The starting design is a 117-residue nanobody, modelled against a mostly helical face of a bacterial HPt domain-containing protein.

Starting design: QVQLVESGGGLVQAGGSLRLSCAASGISLSRYSVAWYRQDPGKQRALVARIFNFGFIIYDDSVKGRFTISRDNAKNTVHLQMNSLKPEDTAVYYCNARDGGTGREYWGQGTQVTVSS

Target: MTETILNQSMIKDIQDVMGDEAIEVISELIHSFLRDAPKQIVKMKDGVVENDREVVLLAAHTLKGSSANIGAEFLSSTSFELEMTAESDDIPLILSKINNIENAFNTTKAELQRVASNF

Predicted starting complex, target first:
């Protein structure tokens, strides 16, 4: 594994710039990401159920970008793996990659919650 | 080649409005957080607003309620709607895209905003 679960450079930059206000801003940032990311995973699963590979591809693309924005490198990389092949993989392989994304999200969520609780 | 191109700057009377645009090529803004910075003569660049792909937005206190940042990932663009402009808003405005994971940044060339009293 070459990607970190959470690169905290963005969070550290917010801490450095915002001083006393950083805690509230970082908590809101984390909450916003944790609200959005599960919606993309649901879209991936629904896309498989509906036999709509474009929906799977778009949801993977979106989660890749959102993860990169917050520094979740492992989740972003895992999402990219599905994005690359959503239209060509057979369904069992697509489901396996969605499971990998879900596991990566749960690990990322735990790390983000740990960061938020250390305020 | 990565390129960010700002547009929409110009001269405007105090109380007026401008809409800045930042168009990206060579990168997909969906991966990046995107910001507007300003640079006053003789000073370092300062954050004006930043938008994340999942909808979270940061504004500098001096522009809250007057400026609105928005993103259109399909068009690979970001906008800054600048209302109720003041002479103090006069600056060069730069578009910035930052990779949250690596910290890599790209900058545009800047667009001048001048607010006359």
């Amino acid at each position: 594994m070459t990607e970190t679960i959470l690169n905290q450079s963005m969070i550290k930059d917010i801490q450095d710039v915002m001083g006393d206000e950083a805690i509230e801003v970082i908590s809101e940032l984390i909450h916003s990401f944790l609200r959005d990311a599960p919606k993309q995973i649901v879209k991936m699963k629904d896309g498989v159920v509906e036999n709509d590979r474009e929906v799977v591809l778009l949801a993977a693309h979106t989660l890749k970008g959102s993860s990169a924005n917050i520094g979740a490198e492992f989740l972003s990389s895992t999402s990219f793996e599905l994005e690359m092949t959503a239209e060509s993989d057979d369904i069992p392989l697509i489901l396996s990659k969605i499971n990998n994304i879900e596991n990566a999200f749960n690990t990322t969520k735990a790390e983000l919650q740990r960061v938020a609780s250390n305020f | 080649q990565v390129q960010l191109v700002e547009s929409g700057g110009g001269l405007v009377q105090a109380g007026g409005s401008l809409r800045l645009s930042c168009a990206a090529s060579g990168i997909s803004l969906s991966r990046y957080s995107v910001a507007w910075y300003r640079q006053d003569p003789g000073k370092q660049r300062a954050l004006v607003a930043r938008i994340f792909n999942f909808g979270f937005i940061i504004y500098d206190d001096s522009v809250k309620g007057r400026f609105t940042i928005s993103r259109d990932n399909a068009k690979n663009t970001v906008h800054l709607q600048m209302n109720s402009l003041k002479p103090e808003d006069t600056a060069v405005y730069y578009c910035n895209a930052r990779d949250g994971g690596t910290g890599r940044e790209y900058w545009g060339q800047g667009t001048q905003v001048t607010v006359s009293s």

Numbering runs sequentially along each chain, not by an antibody scheme. In the binder's CDR2, F52, F54, F56 and I58 cover a patch around target M10, V25, L29 and F33. In CDR3, R98 forms a salt bridge with target D13, while G100 and G101 make main-chain hydrogen bonds with target A68. All structures here are predicted, and every binding outcome is computed from them, not measured.

Round 1. Swapping in G100S is predicted to weaken binding. The glycine pairs its backbone with that of target A68, whereas the serine variant cannot be placed reliably. So close an approach may leave no room for a side chain.

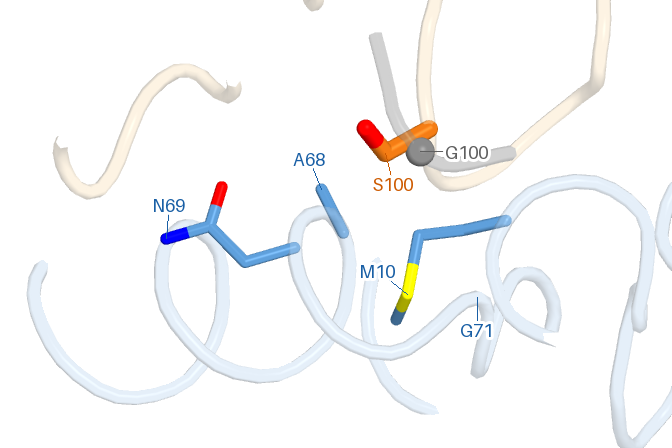
G100S, with the old residue in gray, the new in orange, and target M10, A68, N69 and G71 in blue. In every panel, a dashed line is a polar contact in that particular model; some don't hold up in repeat predictions, and the text doesn't count them.

Round 2. Computationally, S30H+I58S binds less well than the incumbent, the best design so far. Binder S30, in CDR1, grazes target H61 and N69, and I58 rests against target V25. The variant has no dependable placement. Losing hydrophobic cover over V25 is a plausible cost, but the two mutations are not separated.

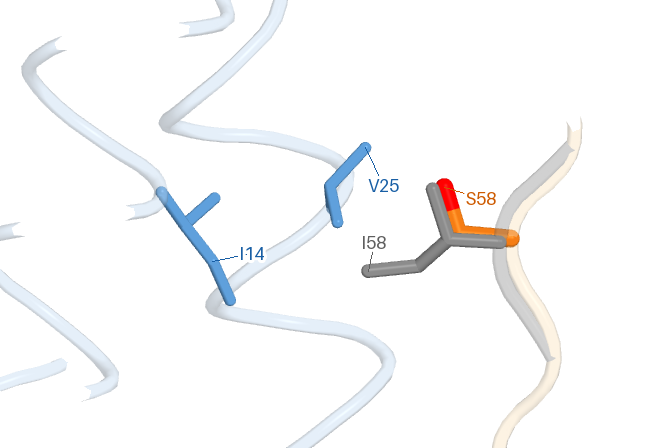
I58S, overlaid on the earlier pose, with target I14 and V25.

Round 3. Judged against the incumbent, S33R lowers predicted binding. Binder S33 makes a backbone hydrogen bond to target N69, and with arginine the docking becomes uncertain. A long, charged side chain may crowd this CDR1 contact.

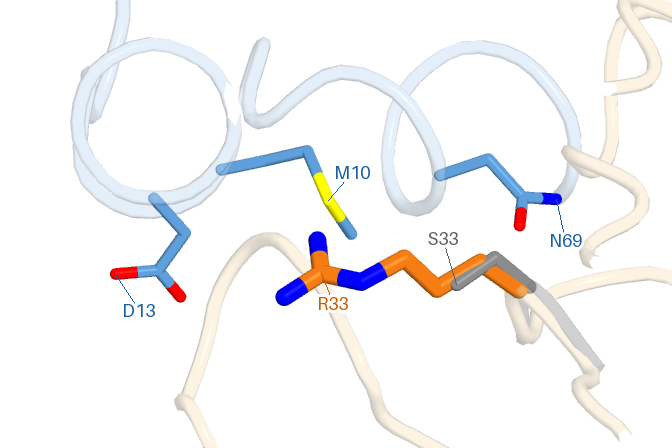
S33R, overlaid on the earlier pose, with target M10, D13 and N69.

Round 4. Introducing F52N is expected to give a weaker binder. The ring lies against target M10 and L29, and the asparagine variant finds no convincing fit. A small polar amide is probably a poor partner for these two nonpolar side chains.

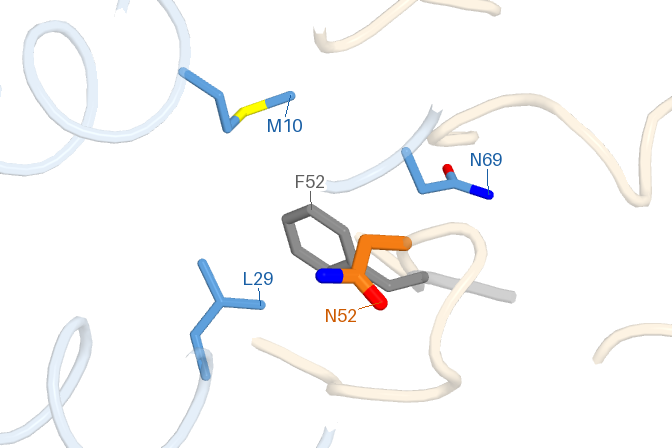
F52N, overlaid on the earlier pose, with target M10, L29 and N69.

Round 5. In the computation, S30G compares unfavorably with the incumbent. The serine only brushes target H61 and N69, so its contacts do not explain why the variant's placement becomes unreliable. Glycine may make CDR1 too flexible.

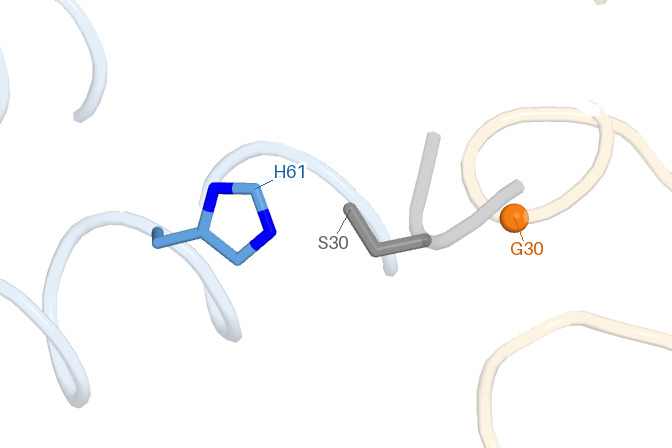
S30G, with target H61.

Round 6. Relative to the incumbent, F54Y diminishes modelled binding. The phenylalanine nestles among target L29, S32, F33, D36 and S66, while the tyrosine variant yields no trustworthy complex. The added hydroxyl may lack space or a hydrogen-bond partner there. The starting design remains the incumbent.

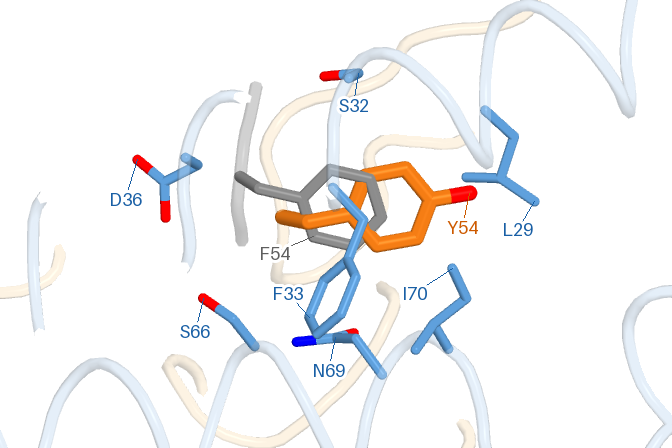
F54Y, overlaid on the earlier pose, with target L29, S32, F33, D36, S66, N69 and I70.

Round 7. Swapping in R98K+T102L is predicted to strengthen binding. Lysine keeps arginine's salt bridge with target D13 and its contact with M10, and adds a hydrogen bond to target S9. Binder position 102 only skims target E73, before and after.

Elsewhere, binder R50 meets target M10, binder N53 gains packing and a backbone hydrogen bond with target N69, and binder F56 loses target V25. The shorter cation may let the loops settle differently, though neither mutation can be credited alone. Both are carried forward.

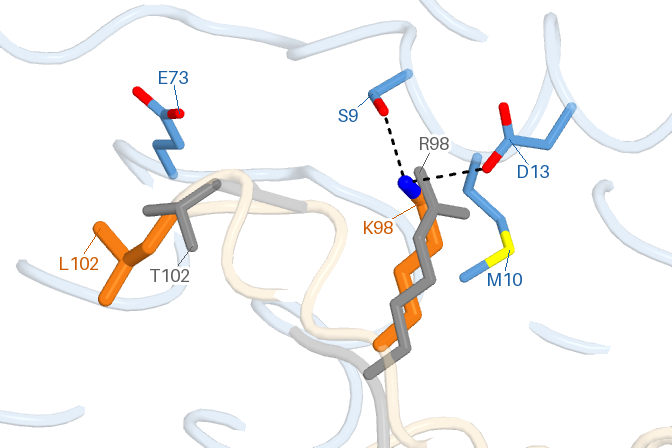
R98K+T102L, with target S9, M10, D13 and E73.

Round 8. Computationally, the binder carrying G101A binds better than the incumbent. Alanine preserves glycine's main-chain hydrogen bond with target A68 and adds packing against target A68, G71 and E73. Its methyl group seems to fill a small space beside the target loop without disturbing the backbone pairing. G101A joins the incumbent.

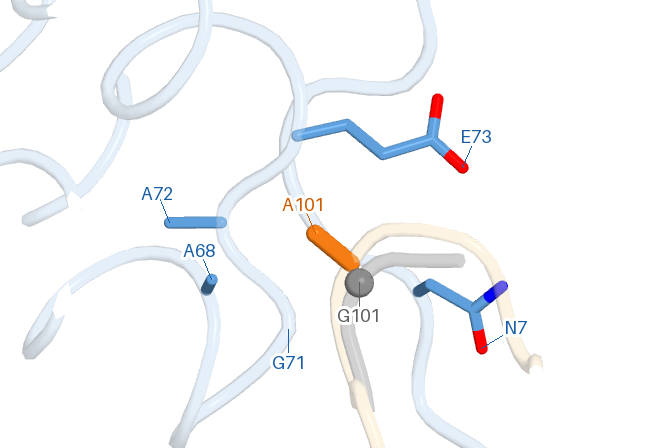
G101A, with target N7, A68, G71, A72 and E73.

Round 9. Judged against the incumbent, R31V leaves predicted binding about the same. Arginine leans on target A68 and valine on target G65, and both make a backbone hydrogen bond to target N69. Binder N53 loses a hydrogen bond to the G65 backbone. The retained bond to N69 may matter more than the side chain at this CDR1 position. The incumbent keeps R31.

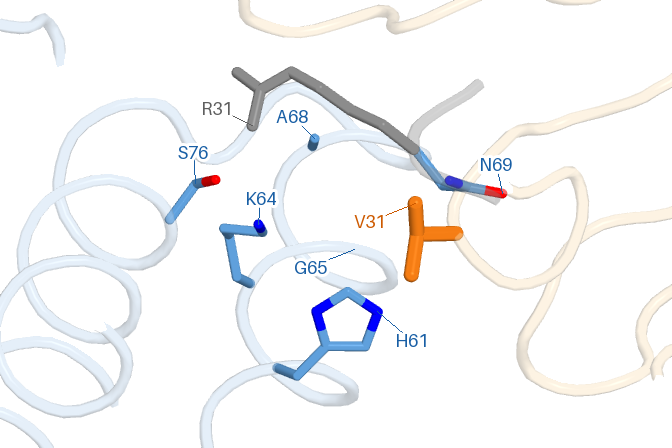
R31V, with target H61, K64, G65, A68, N69 and S76.

Round 10. Putting L29F into the binder is expected to make it bind more tightly. Neither leucine nor phenylalanine holds a lasting contact with the target, but hydrogen bonds appear from binder R31 to target S76 and from the binder's A101 backbone to target N7. The effect looks indirect, perhaps through the larger ring bracing CDR1. L29F is carried forward.

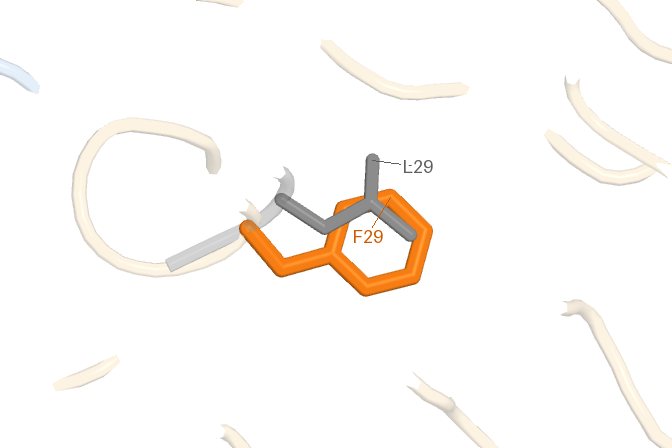
Binder L29F, with no target residue near enough to draw.

Round 11. As modelled, S28T+A101S binds far worse than the incumbent. Binder position 28 has no persistent target contact in either form. At 101, serine keeps the main-chain bond with target A68 and the packing against A68 and E73, but loses target G71 and the hydrogen bond to N7.

The bond from binder R31 to target S76 also goes, as does the like-charge approach of binder E105 to target D13. A hydroxyl may suit the small space at 101 poorly, though this round alone cannot assign the loss.

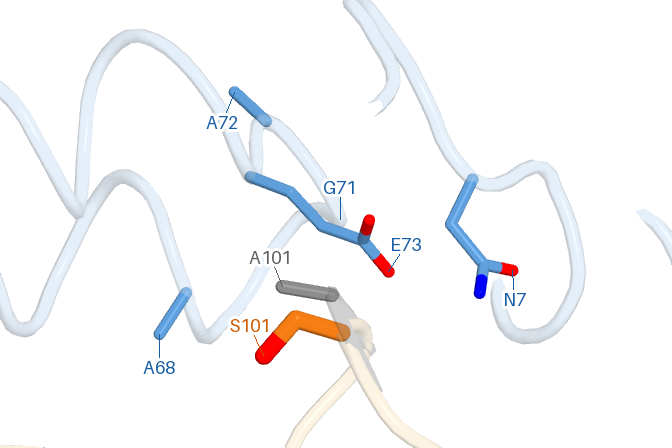
A101S, with target N7, A68, G71, A72 and E73.

Round 12. Set against the incumbent, R50L+K98S sharply reduces predicted binding. Binder R50 touches target M10, while K98 lies along target S9, M10 and D13 and forms the salt bridge. The variant cannot be docked with confidence. Serine cannot replace that charge pair, which is a likely cost, but R50L may contribute too.

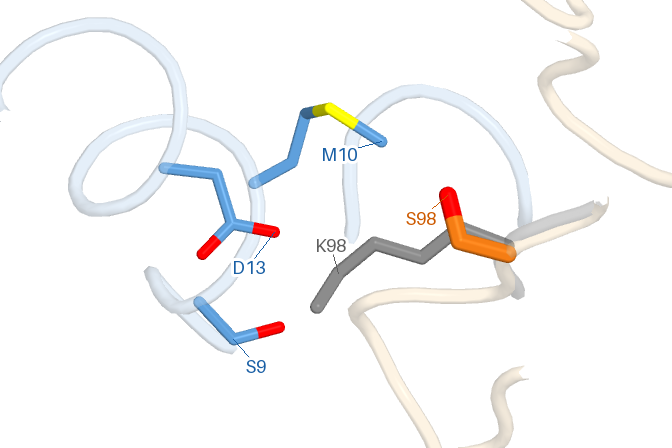
K98S, overlaid on the earlier pose, with target S9, M10 and D13.

Round 13. Swapping in S28T alone is predicted to give an about equally good binder. Neither serine nor threonine engages the target steadily, and the mutation is not kept. This points to A101S as the main cause of the loss in round 11.

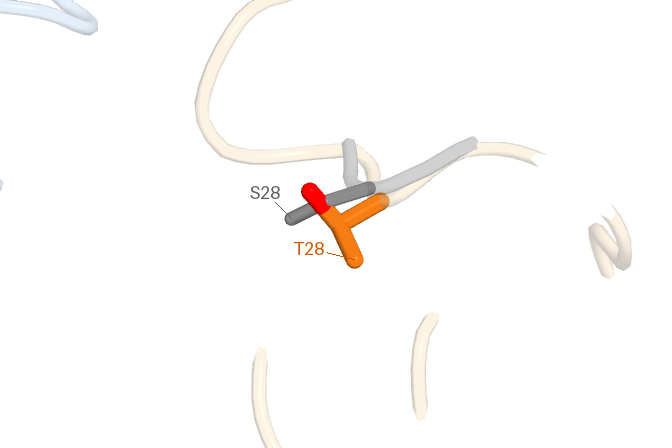
S28T, with no target residue near enough to draw.

Round 14. Computationally, G100L binds much less well than the incumbent. Glycine's main-chain pairing with target A68 gives way to a complex too uncertain to interpret. Both serine and leucine now fare worse here, suggesting that CDR3 needs glycine's small size or backbone freedom.

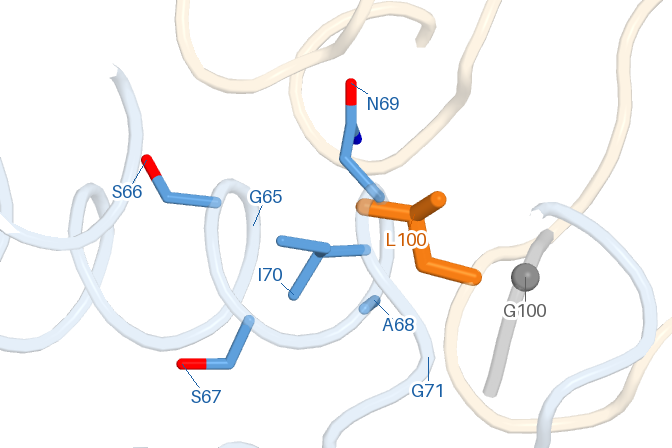
G100L, overlaid on the earlier pose, with target G65 through G71.

Round 15. Compared with the incumbent, N53H greatly weakens modelled binding. The asparagine, in CDR2, sits against target S66 and N69 and makes a backbone hydrogen bond to N69. The histidine variant has no reliable arrangement, possibly because its ring fits poorly so close to the helix.

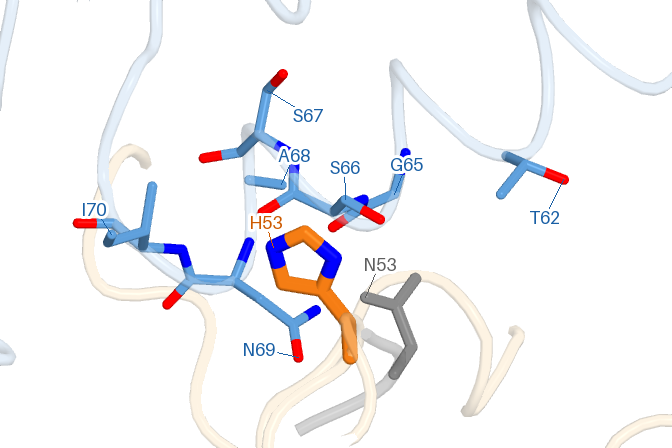
N53H, overlaid on the earlier pose, with target T62 and G65 through I70.

Round 16. Introducing N53V is expected to leave a far weaker binder. Asparagine's contacts with target S66 and N69 again give way to an uncertain placement. Valine is no larger than asparagine, so bulk alone cannot explain both substitutions. The site probably favors the amide's particular shape and polarity.

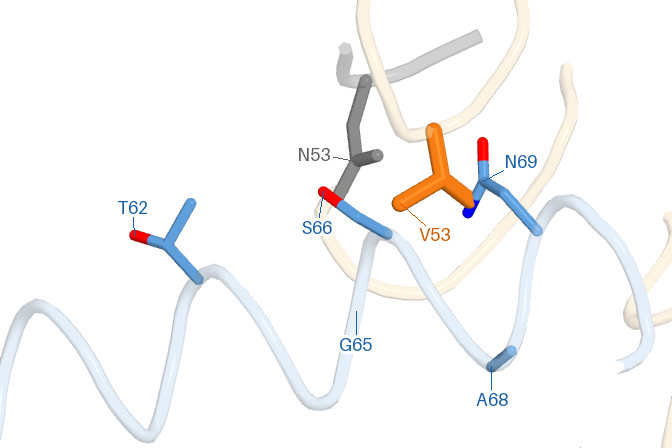
N53V, overlaid on the earlier pose, with target T62, G65, S66, A68 and N69.

The best design overall carries L29F+R98K+G101A+T102L. It is predicted to bind far better than the start, with moderate confidence in the modelled interface.

Final design: QVQLVESGGGLVQAGGSLRLSCAASGISFSRYSVAWYRQDPGKQRALVARIFNFGFIIYDDSVKGRFTISRDNAKNTVHLQMNSLKPEDTAVYYCNAKDGALGREYWGQGTQVTVSS

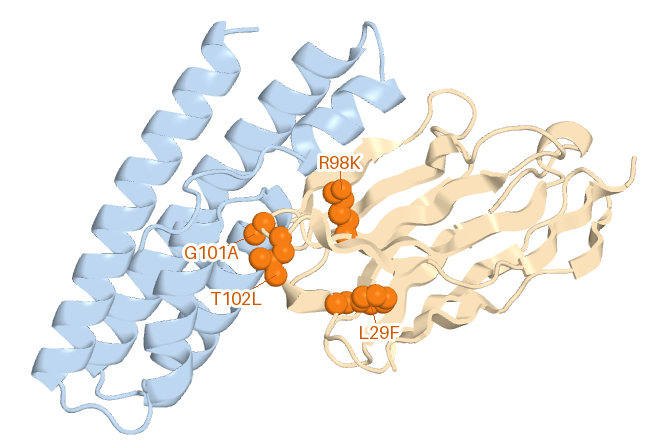
The whole final complex, with the target in pale blue, the binder in pale orange, and side chains that differ from the start as orange spheres.

The predictions favor a hydrophobic CDR2 face, with binder F52, F54, F56 and I58 covering target M10, I14, M18, V25, L29 and F33. Phenylalanine is preferred to asparagine at 52 and to tyrosine at 54. Around target A68 and N69, they favor backbone hydrogen bonds and compact binder residues: serine at 33, asparagine at 53, glycine at 100 and alanine at 101. Target D13 appears to want a positive partner at binder 98, with lysine doing best when introduced alongside L102. In CDR1, F29 seems to help indirectly and S30 is worth keeping, while 28 tolerates threonine and 31 valine.

The changes they disfavor are added polarity at binder 52, 54 or probably 101, added bulk at 33 or 100, replacement of N53, and removal of the positive side chains at 50 and 98 together.